# Nanobody substitutions against a VapC family toxin

The target is a VapC family toxin from a type II toxin-antitoxin system of Phyllobacteriaceae. The site is a mostly helical surface with adjoining loops, where aromatic and aliphatic side chains lie among many acidic ones.

Target sequence: MAFVLDASVTAAWLLPDEESLLAEYVQDLLVRHHAAVPAVWWFEVRNTLLVAERRKHLSEDQTHFIQDSLASLPIVFDREPDERGLMEIARRNGLTVYDASYVELARRLALPLATLDKAMARAALKEQVDLVLNINP

The binder is a nanobody (VHH) of 119 residues.

Starting sequence: DVQLVESGGGLVQAGGSLRLSCAASGFTFSTYNMYWGRQAPGKGREWVSWISWLGGVTYYADSVKGRFTISRDNAKNTLYLQMNNLKPEDTALYYCARLFGFNLDNAYWGQGTQVTVSS

Predicted complex (target, then binder):
């Protein structure tokens, strides 16, 4: 397991004009590595798909393809979040518990965090969690 | 340069088969979802089939389901479309496309290969 995957990176795969070099690099990492996610990731991603479908960015057939494709990814779901650590990270950094769950997981597993969310990235650094960086100069 | 070069088209009688190939270069093939589309004379372009970048998930338009099979060989940077039980309505210019993630608005298309199915 090589990193924690934030839903913001997954959303960049799904939405028009959301393309980013980091999101592309993370897809390449998933060819050879597993990612860890908190349970909230599953819901956030499905909500993003539903919103995109309602805005006619995706057809229903594309949504099914994406759902099946996401289910085939080498992703491991966290089953044992540390409630105390989660609440402390959320309070300390002004995050929702949903956003804090990514930082808490990355810290507990000693893994870098892949995120396009600037607030989450700042919180990760304050919590001594490394960030996945795009190495394409 | 990104290149997608389709081949394997031709003239075939109804009920026949063809296998299309799409040779890819200039990008990391294994990180892109790949697609086949087609355009019949006087019609808009339609999606035919798509395959995830790891190759485990495939989808087909209803008009080709059960007759066409998409596959990829990431070691050879090649996308395939096996077309069986061809019908005259399958006559079209067939294109492969690459897509970052799942965003169809950012597709890069090949030049296409002609498939003509005679009755």
């Amino acid at each position: 397991m090589a990193f924690v995957l934030d839903a913001s990176v997954t959303a960049a795969w799904l939405l028009p004009d959301e393309e980013s070099l980091l999101a592309e690099y993370v897809q390449d990492l998933l060819v050879r590595h597993h990612a860890a996610v908190p349970a909230v990731w599953w819901f956030e991603v499905r909500n993003t798909l539903l919103v995109a479908e309602r805005r006619k960015h995706l057809s229903e057939d594309q949504t099914h393809f994406i759902q099946d494709s996401l289910a085939s990814l080498p992703i491991v779901f966290d089953r044992e979040p540390d409630e105390r650590g989660l609440m402390e990270i959320a309070r300390r950094n002004g995050l929702t518990v949903y956003d804090a769950s990514y930082v808490e997981l990355a810290r507990r597993l000693a893994l870098p965090l892949a995120t396009l969310d600037k607030a989450m990235a700042r919180a990760a650094l304050k919590e001594q969690v490394d960030l996945v960086l795009n190495i394409n100069p | 340069d990104v290149q997608l070069v389709e081949s394997g088209g031709g003239l075939v009688q109804a009920g026949g088969s063809l296998r299309l190939s799409c040779a890819a270069s200039g990008f990391t093939f294994s990180t892109y979802n790949m697609y086949w589309g087609r355009q019949a004379p006087g019609k808009g372009r339609e999606w035919v089939s798509w395959i995830s970048w790891l190759g485990g998930v495939t989808y087909y338009a209803d008009s080709v389901k059960g007759r066409f099979t998409i596959s990829r060989d990431n070691a050879k940077n090649t996308l395939y479309l096996q077309m069986n039980n061809l019908k005259p309505e399958d006559t079209a210019l067939y294109y492969c496309a690459r897509l970052f993630g799942f965003n169809l608005d950012n597709a890069y298309w090949g030049q296409g290969t002609q498939v003509t199915v005679s009755s």

The site draws on two stretches of the target, Ala12 to Val31 and His57 to Pro74. Numbering runs sequentially along each chain and follows no antibody scheme. All structures and binding outcomes here come from computational prediction, and none is measured in an assay. Each step makes one substitution in the parent sequence, meaning the best design up to that point, and is judged against it.

## 1. Tyr59Ile

Predicted affinity for Tyr59Ile is compromised, and the parent sequence stands. In CDR2, binder Tyr59 lies against target Phe65 and Asp68, and hydrogen bonds to Asp68 and to the backbone of target His64. Isoleucine has neither the ring nor the hydroxyl, which probably explains the decline. The variant cannot be placed reliably on the target, so its own contacts are unknown.

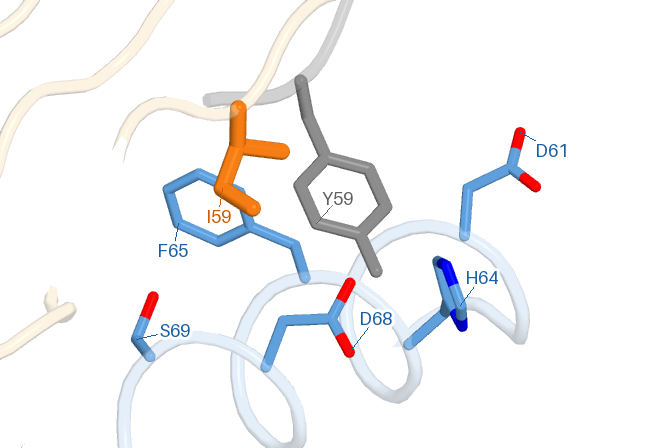
Tyr59Ile, with the old side chain in gray, the new one in orange, and target residues including His64, Phe65 and Asp68 in blue. Here and below, any dashes link polar atoms that lie close in one sampled model; the text goes by what most predictions agree on, which may be fewer bonds.

## 2. Phe102Val

Against this target, Phe102Val is computed to be unfavorable and is dropped. Binder Phe102 in CDR3 sits among target Trp13, Leu14, Phe65, Ile66 and Ser69, and forms a backbone-to-backbone hydrogen bond with Trp13. Its ring thus bridges both stretches of the site. The variant yields no trustworthy complex, but valine is probably too short to span this largely hydrophobic patch.

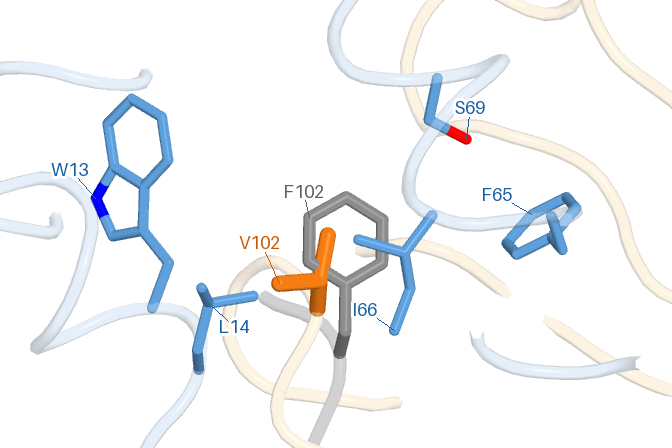
Phe102Val among target Trp13, Leu14, Phe65, Ile66 and Ser69.

## 3. Val57Tyr

The predicted verdict on Val57Tyr is detrimental, so valine stays. Binder Val57 in CDR2 rests on a target helix at Phe65, Asp68 and Ser69. How the variant would sit is uncertain. A plausible reading is that the space against this helix suits a compact side chain and cannot take a phenol ring.

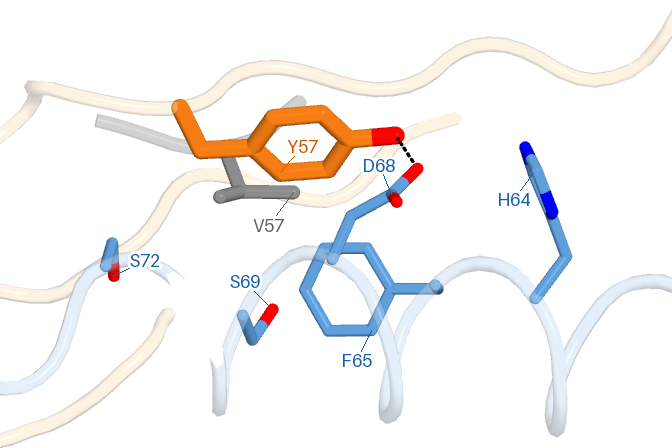
Val57Tyr beside target His64, Phe65, Asp68, Ser69 and Ser72.

## 4. Val57Phe

Grafting Val57Phe onto the parent sequence loosens its modelled grip, and the substitution is set aside. No dependable arrangement emerges to show what replaces the valine's contacts with target Phe65, Asp68 and Ser69. Since phenylalanine is tyrosine without the hydroxyl, the two results together point to ring bulk as the likely problem.

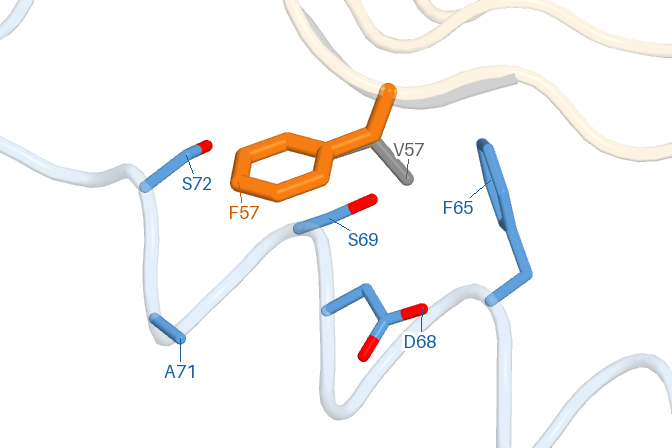
Val57Phe laid onto the parent's pose, with target Phe65, Asp68, Ser69 and Ser72.

## 5. Thr31Ser

Predicted affinity for Thr31Ser is greatly improved, and the variant becomes the parent sequence. In CDR1, binder Thr31 simply leans on target Asp28. Serine keeps that contact, adds a hydrogen bond to Asp28, and bonds through its backbone to target Gln27. Elsewhere, binder framework residue Trp47 meets target Asp61, and the backbone of binder Gly101 gains a hydrogen bond to target Gln27.

Threonine and serine both carry a hydroxyl and differ by one methyl group. Removing it may let the loop settle where the hydroxyl can reach the carboxylate.

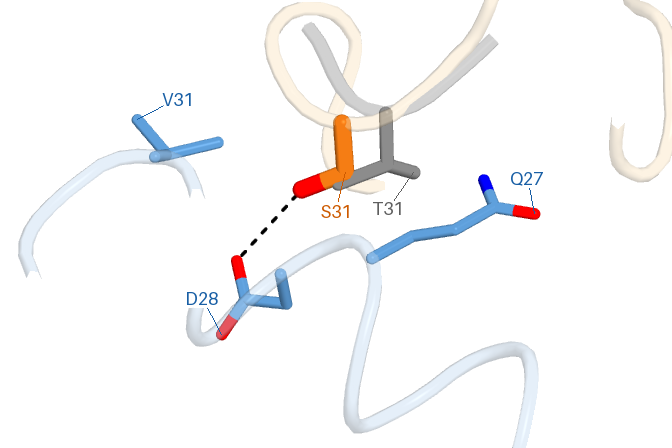
Thr31Ser next to target Gln27, Asp28 and Val31.

## 6. Ser31Asp

Ser31Asp is modelled as strongly unfavorable for binding, so serine is retained. The substitution replaces the hydroxyl that bonds to target Asp28 with a carboxylate. The variant has no reliable placement, but repulsion between like charges and the loss of a hydrogen bond donor are reasonable explanations.

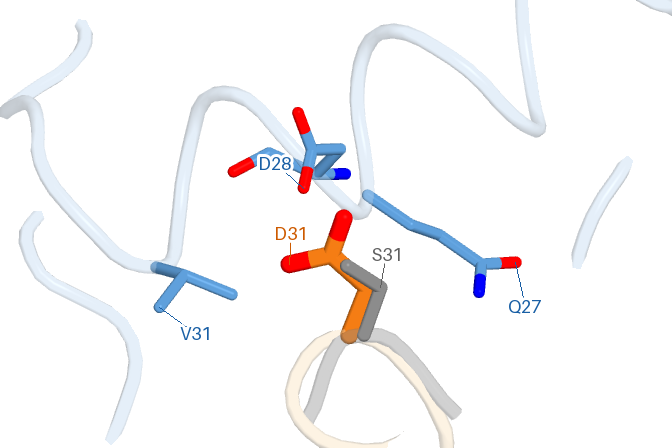
Ser31Asp overlaid on the parent's pose, near target Gln27, Asp28 and Val31.

## 7. Gly101Ser

For Gly101Ser, the computed verdict is highly detrimental, and glycine stays. Binder Gly101 lies between Phe100 and Phe102 in CDR3, with its backbone hydrogen bonded to target Gln27. The serine complex is too uncertain to interpret. Glycine fits tight spaces and adopts backbone angles that other residues resist, and either property could matter here.

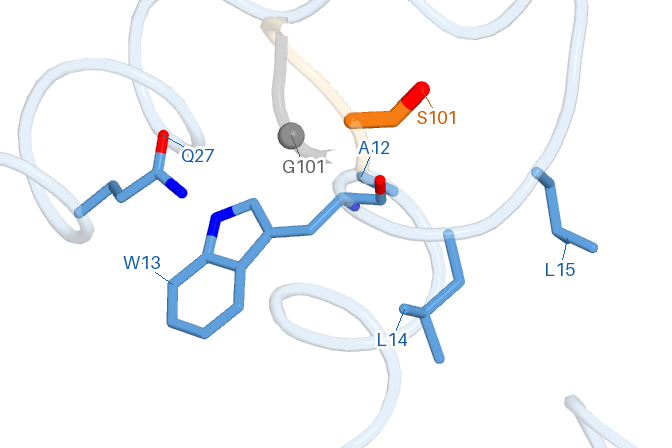
Gly101Ser with target Ala12, Trp13, Leu14, Leu15 and Gln27.

## 8. Ser31Val

Putting Ser31Val into the parent sequence sharply loosens its predicted grip, and it is not kept. Valine touches target Gln27 and Asp28 but lacks the hydrogen bonds that serine makes to them. Binder Gly101 also loses its bond to target Gln27, while binder Leu104 gains a contact with target Gln62. Contact alone appears insufficient at position 31. Valine is branched like threonine and has no hydroxyl, which fits a preference for a small, unbranched donor.

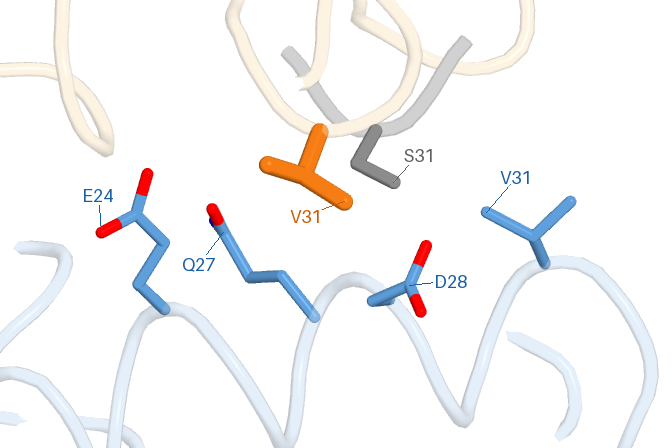
Ser31Val facing target Glu24, Gln27, Asp28 and Val31.

## 9. Ser31Arg

Expected affinity for Ser31Arg is severely compromised, leaving the parent sequence as it is. Arginine could in principle form a salt bridge with target Asp28, but no credible bound structure appears. Its long side chain probably cannot reproduce serine's close approach to target Gln27 and Asp28, despite the complementary charge.

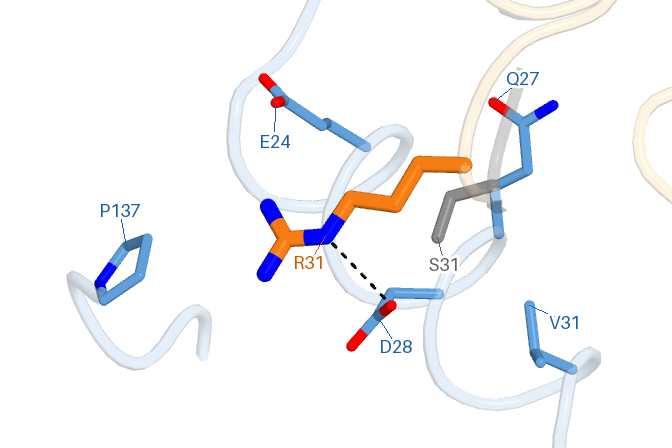
Ser31Arg with target Glu24, Gln27, Asp28, Val31 and Pro137.

## 10. Phe100Gly

Phe100Gly is predicted to be very unfavorable against the target and is discarded. Binder Phe100 in CDR3 covers target Glu19, Ala23 and Glu24. Even acidic residues offer methylene groups on which a ring can rest. Glycine removes that ring and may also make the loop too flexible, although the variant's structure is too doubtful to separate these causes.

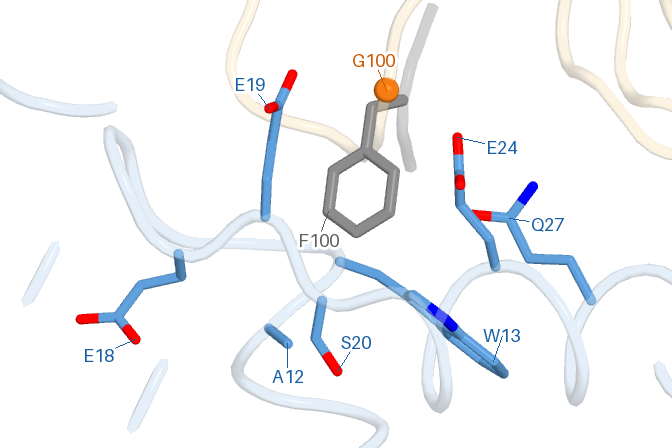
Phe100Gly laid onto the parent's pose, with target residues including Trp13, Glu18, Glu19 and Glu24.

## 11. Asn103Phe

The modelled verdict on Asn103Phe is beneficial, and it joins Thr31Ser in the parent sequence. Binder Asn103 in CDR3 contacts only target Pro16, whereas phenylalanine also reaches target Leu14 and Leu58. There are losses elsewhere: the hydrogen bonds from binder Tyr32 to target Glu24 and from binder Gly101 to target Gln27 disappear, and binder Phe100 leaves target Ala23. Covering the nonpolar patch apparently outweighs them.

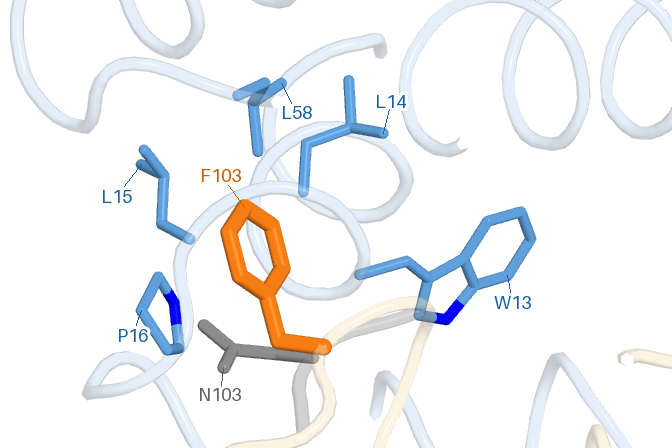
Asn103Phe beside target Trp13, Leu14, Leu15, Pro16 and Leu58.

## 12. Phe100Asn

Grafting Phe100Asn onto the new parent sequence greatly weakens its computed hold, so phenylalanine remains. Binder Phe100 now lies across target Glu18, Glu19 and Glu24. A polar amide might seem suited to those neighbors, yet the variant finds no convincing position. Together with the glycine result, this suggests that the broad surface of the ring matters more than matching the polarity around it.

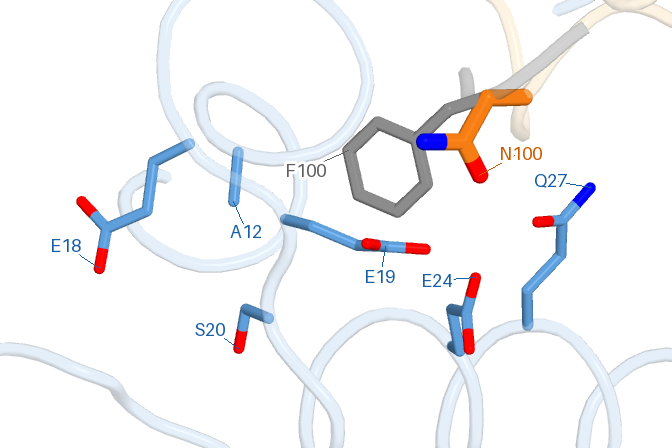
Phe100Asn near target Glu18, Glu19, Ser20 and Glu24.

## 13. Tyr32Gln

Predicted affinity for Tyr32Gln is reduced, and tyrosine is kept. In the parent sequence, binder Tyr32 in CDR1 only grazes target Glu24 and Gln27, and glutamine just brushes Gln27. These marginal contacts explain little. However, the variant also loses the hydrogen bonds from binder Ser31 to target Asp28 and from the backbone of binder Leu54 to target Ser72, so the ring may help position nearby loops.

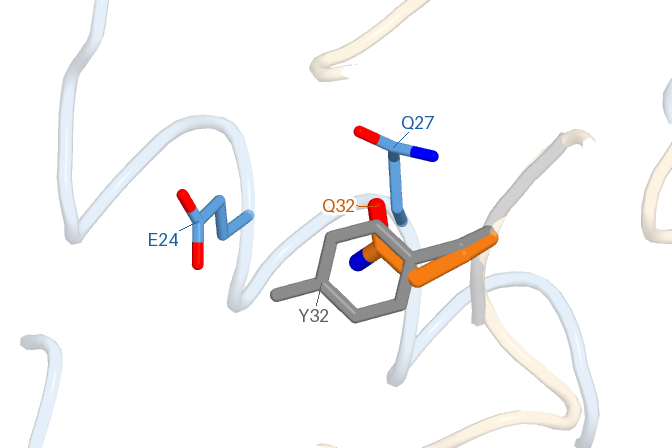
Tyr32Gln opposite target Glu24 and Gln27.

## 14. Val57Thr

Val57Thr is computed to be strongly unfavorable and is not carried forward. Binder Val57 contacts target Phe65 and Asp68, while threonine keeps only Asp68. Binder Tyr59 loses both its packing and its hydrogen bond with target Asp68 and picks up target Asp61. Binder Leu54 gains a contact with target Leu73 but loses its backbone bond to target Ser72.

Threonine is close to valine in size, so polarity is the likelier cause. A hydroxyl in place of a methyl seems a poor partner for target Phe65, and the disturbance appears to spread along CDR2.

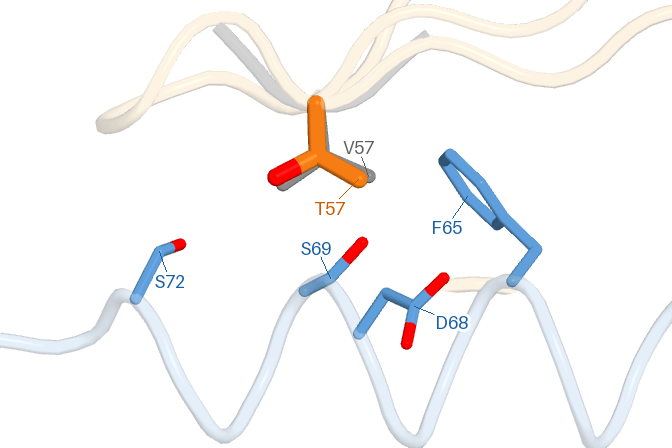
Val57Thr with target Phe65, Asp68, Ser69 and Ser72.

## 15. Leu54Ile

For Leu54Ile, the predicted verdict is beneficial, and it enters the parent sequence. Binder Leu54 in CDR2 nestles against target Leu30, Val31 and Pro74, with a backbone hydrogen bond to target Ser72. Isoleucine exchanges target Val31 for Leu73 and preserves the rest. Because the two side chains are isomers, the gain probably reflects a better match of shape to this hydrophobic patch.

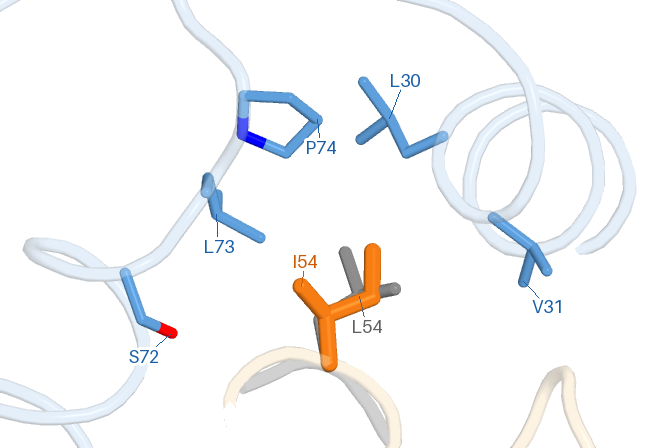
Leu54Ile among target Leu30, Val31, Ser72, Leu73 and Pro74.

## The resulting design

The best design of the series is Thr31Ser/Leu54Ile/Asn103Phe. Its predicted binding ranks far above that of the starting sequence, and its interface is modelled with confidence.

Final sequence: DVQLVESGGGLVQAGGSLRLSCAASGFTFSSYNMYWGRQAPGKGREWVSWISWIGGVTYYADSVKGRFTISRDNAKNTLYLQMNNLKPEDTALYYCARLFGFFLDNAYWGQGTQVTVSS

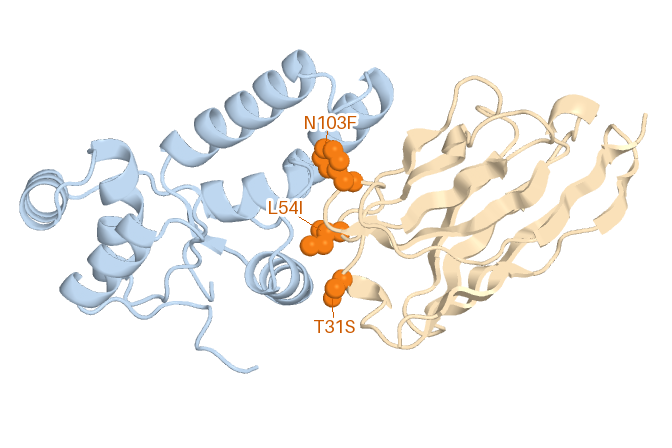
The whole final complex, with the target in pale blue, the binder in pale orange, and the side chains that differ from the start as orange spheres.

## What this target wants from a binder

In CDR3, the predictions favor aromatic side chains. Binder Phe102 spans target Trp13, Leu14, Phe65 and Ile66, binder Phe103 covers the loops around target Pro16 and Leu58, and binder Phe100 lies over the target's glutamates. Glycine is preferred to serine at binder position 101.

In CDR2, they favor closely fitted nonpolar residues: valine at 57 against target Phe65, and isoleucine at 54 against target Leu30, Leu73 and Pro74. Tyrosine at 59 supplies both a ring and a hydrogen bond to target Asp68. Binder Trp50, Ser52 and Trp53 also contact the target in the model, as do framework Trp47 and CDR3 Asn106, but their preferences are untested.

In CDR1, they favor serine at 31, whose small side chain can donate a hydrogen bond to target Asp28. Tyrosine is preferred to glutamine at 32 despite its slight direct contact.

On the binder, the predictions argue against branching or charge at 31, aromatic bulk or a hydroxyl at 57, and exchanging the rings at 32, 59, 100 or 102 for smaller side chains.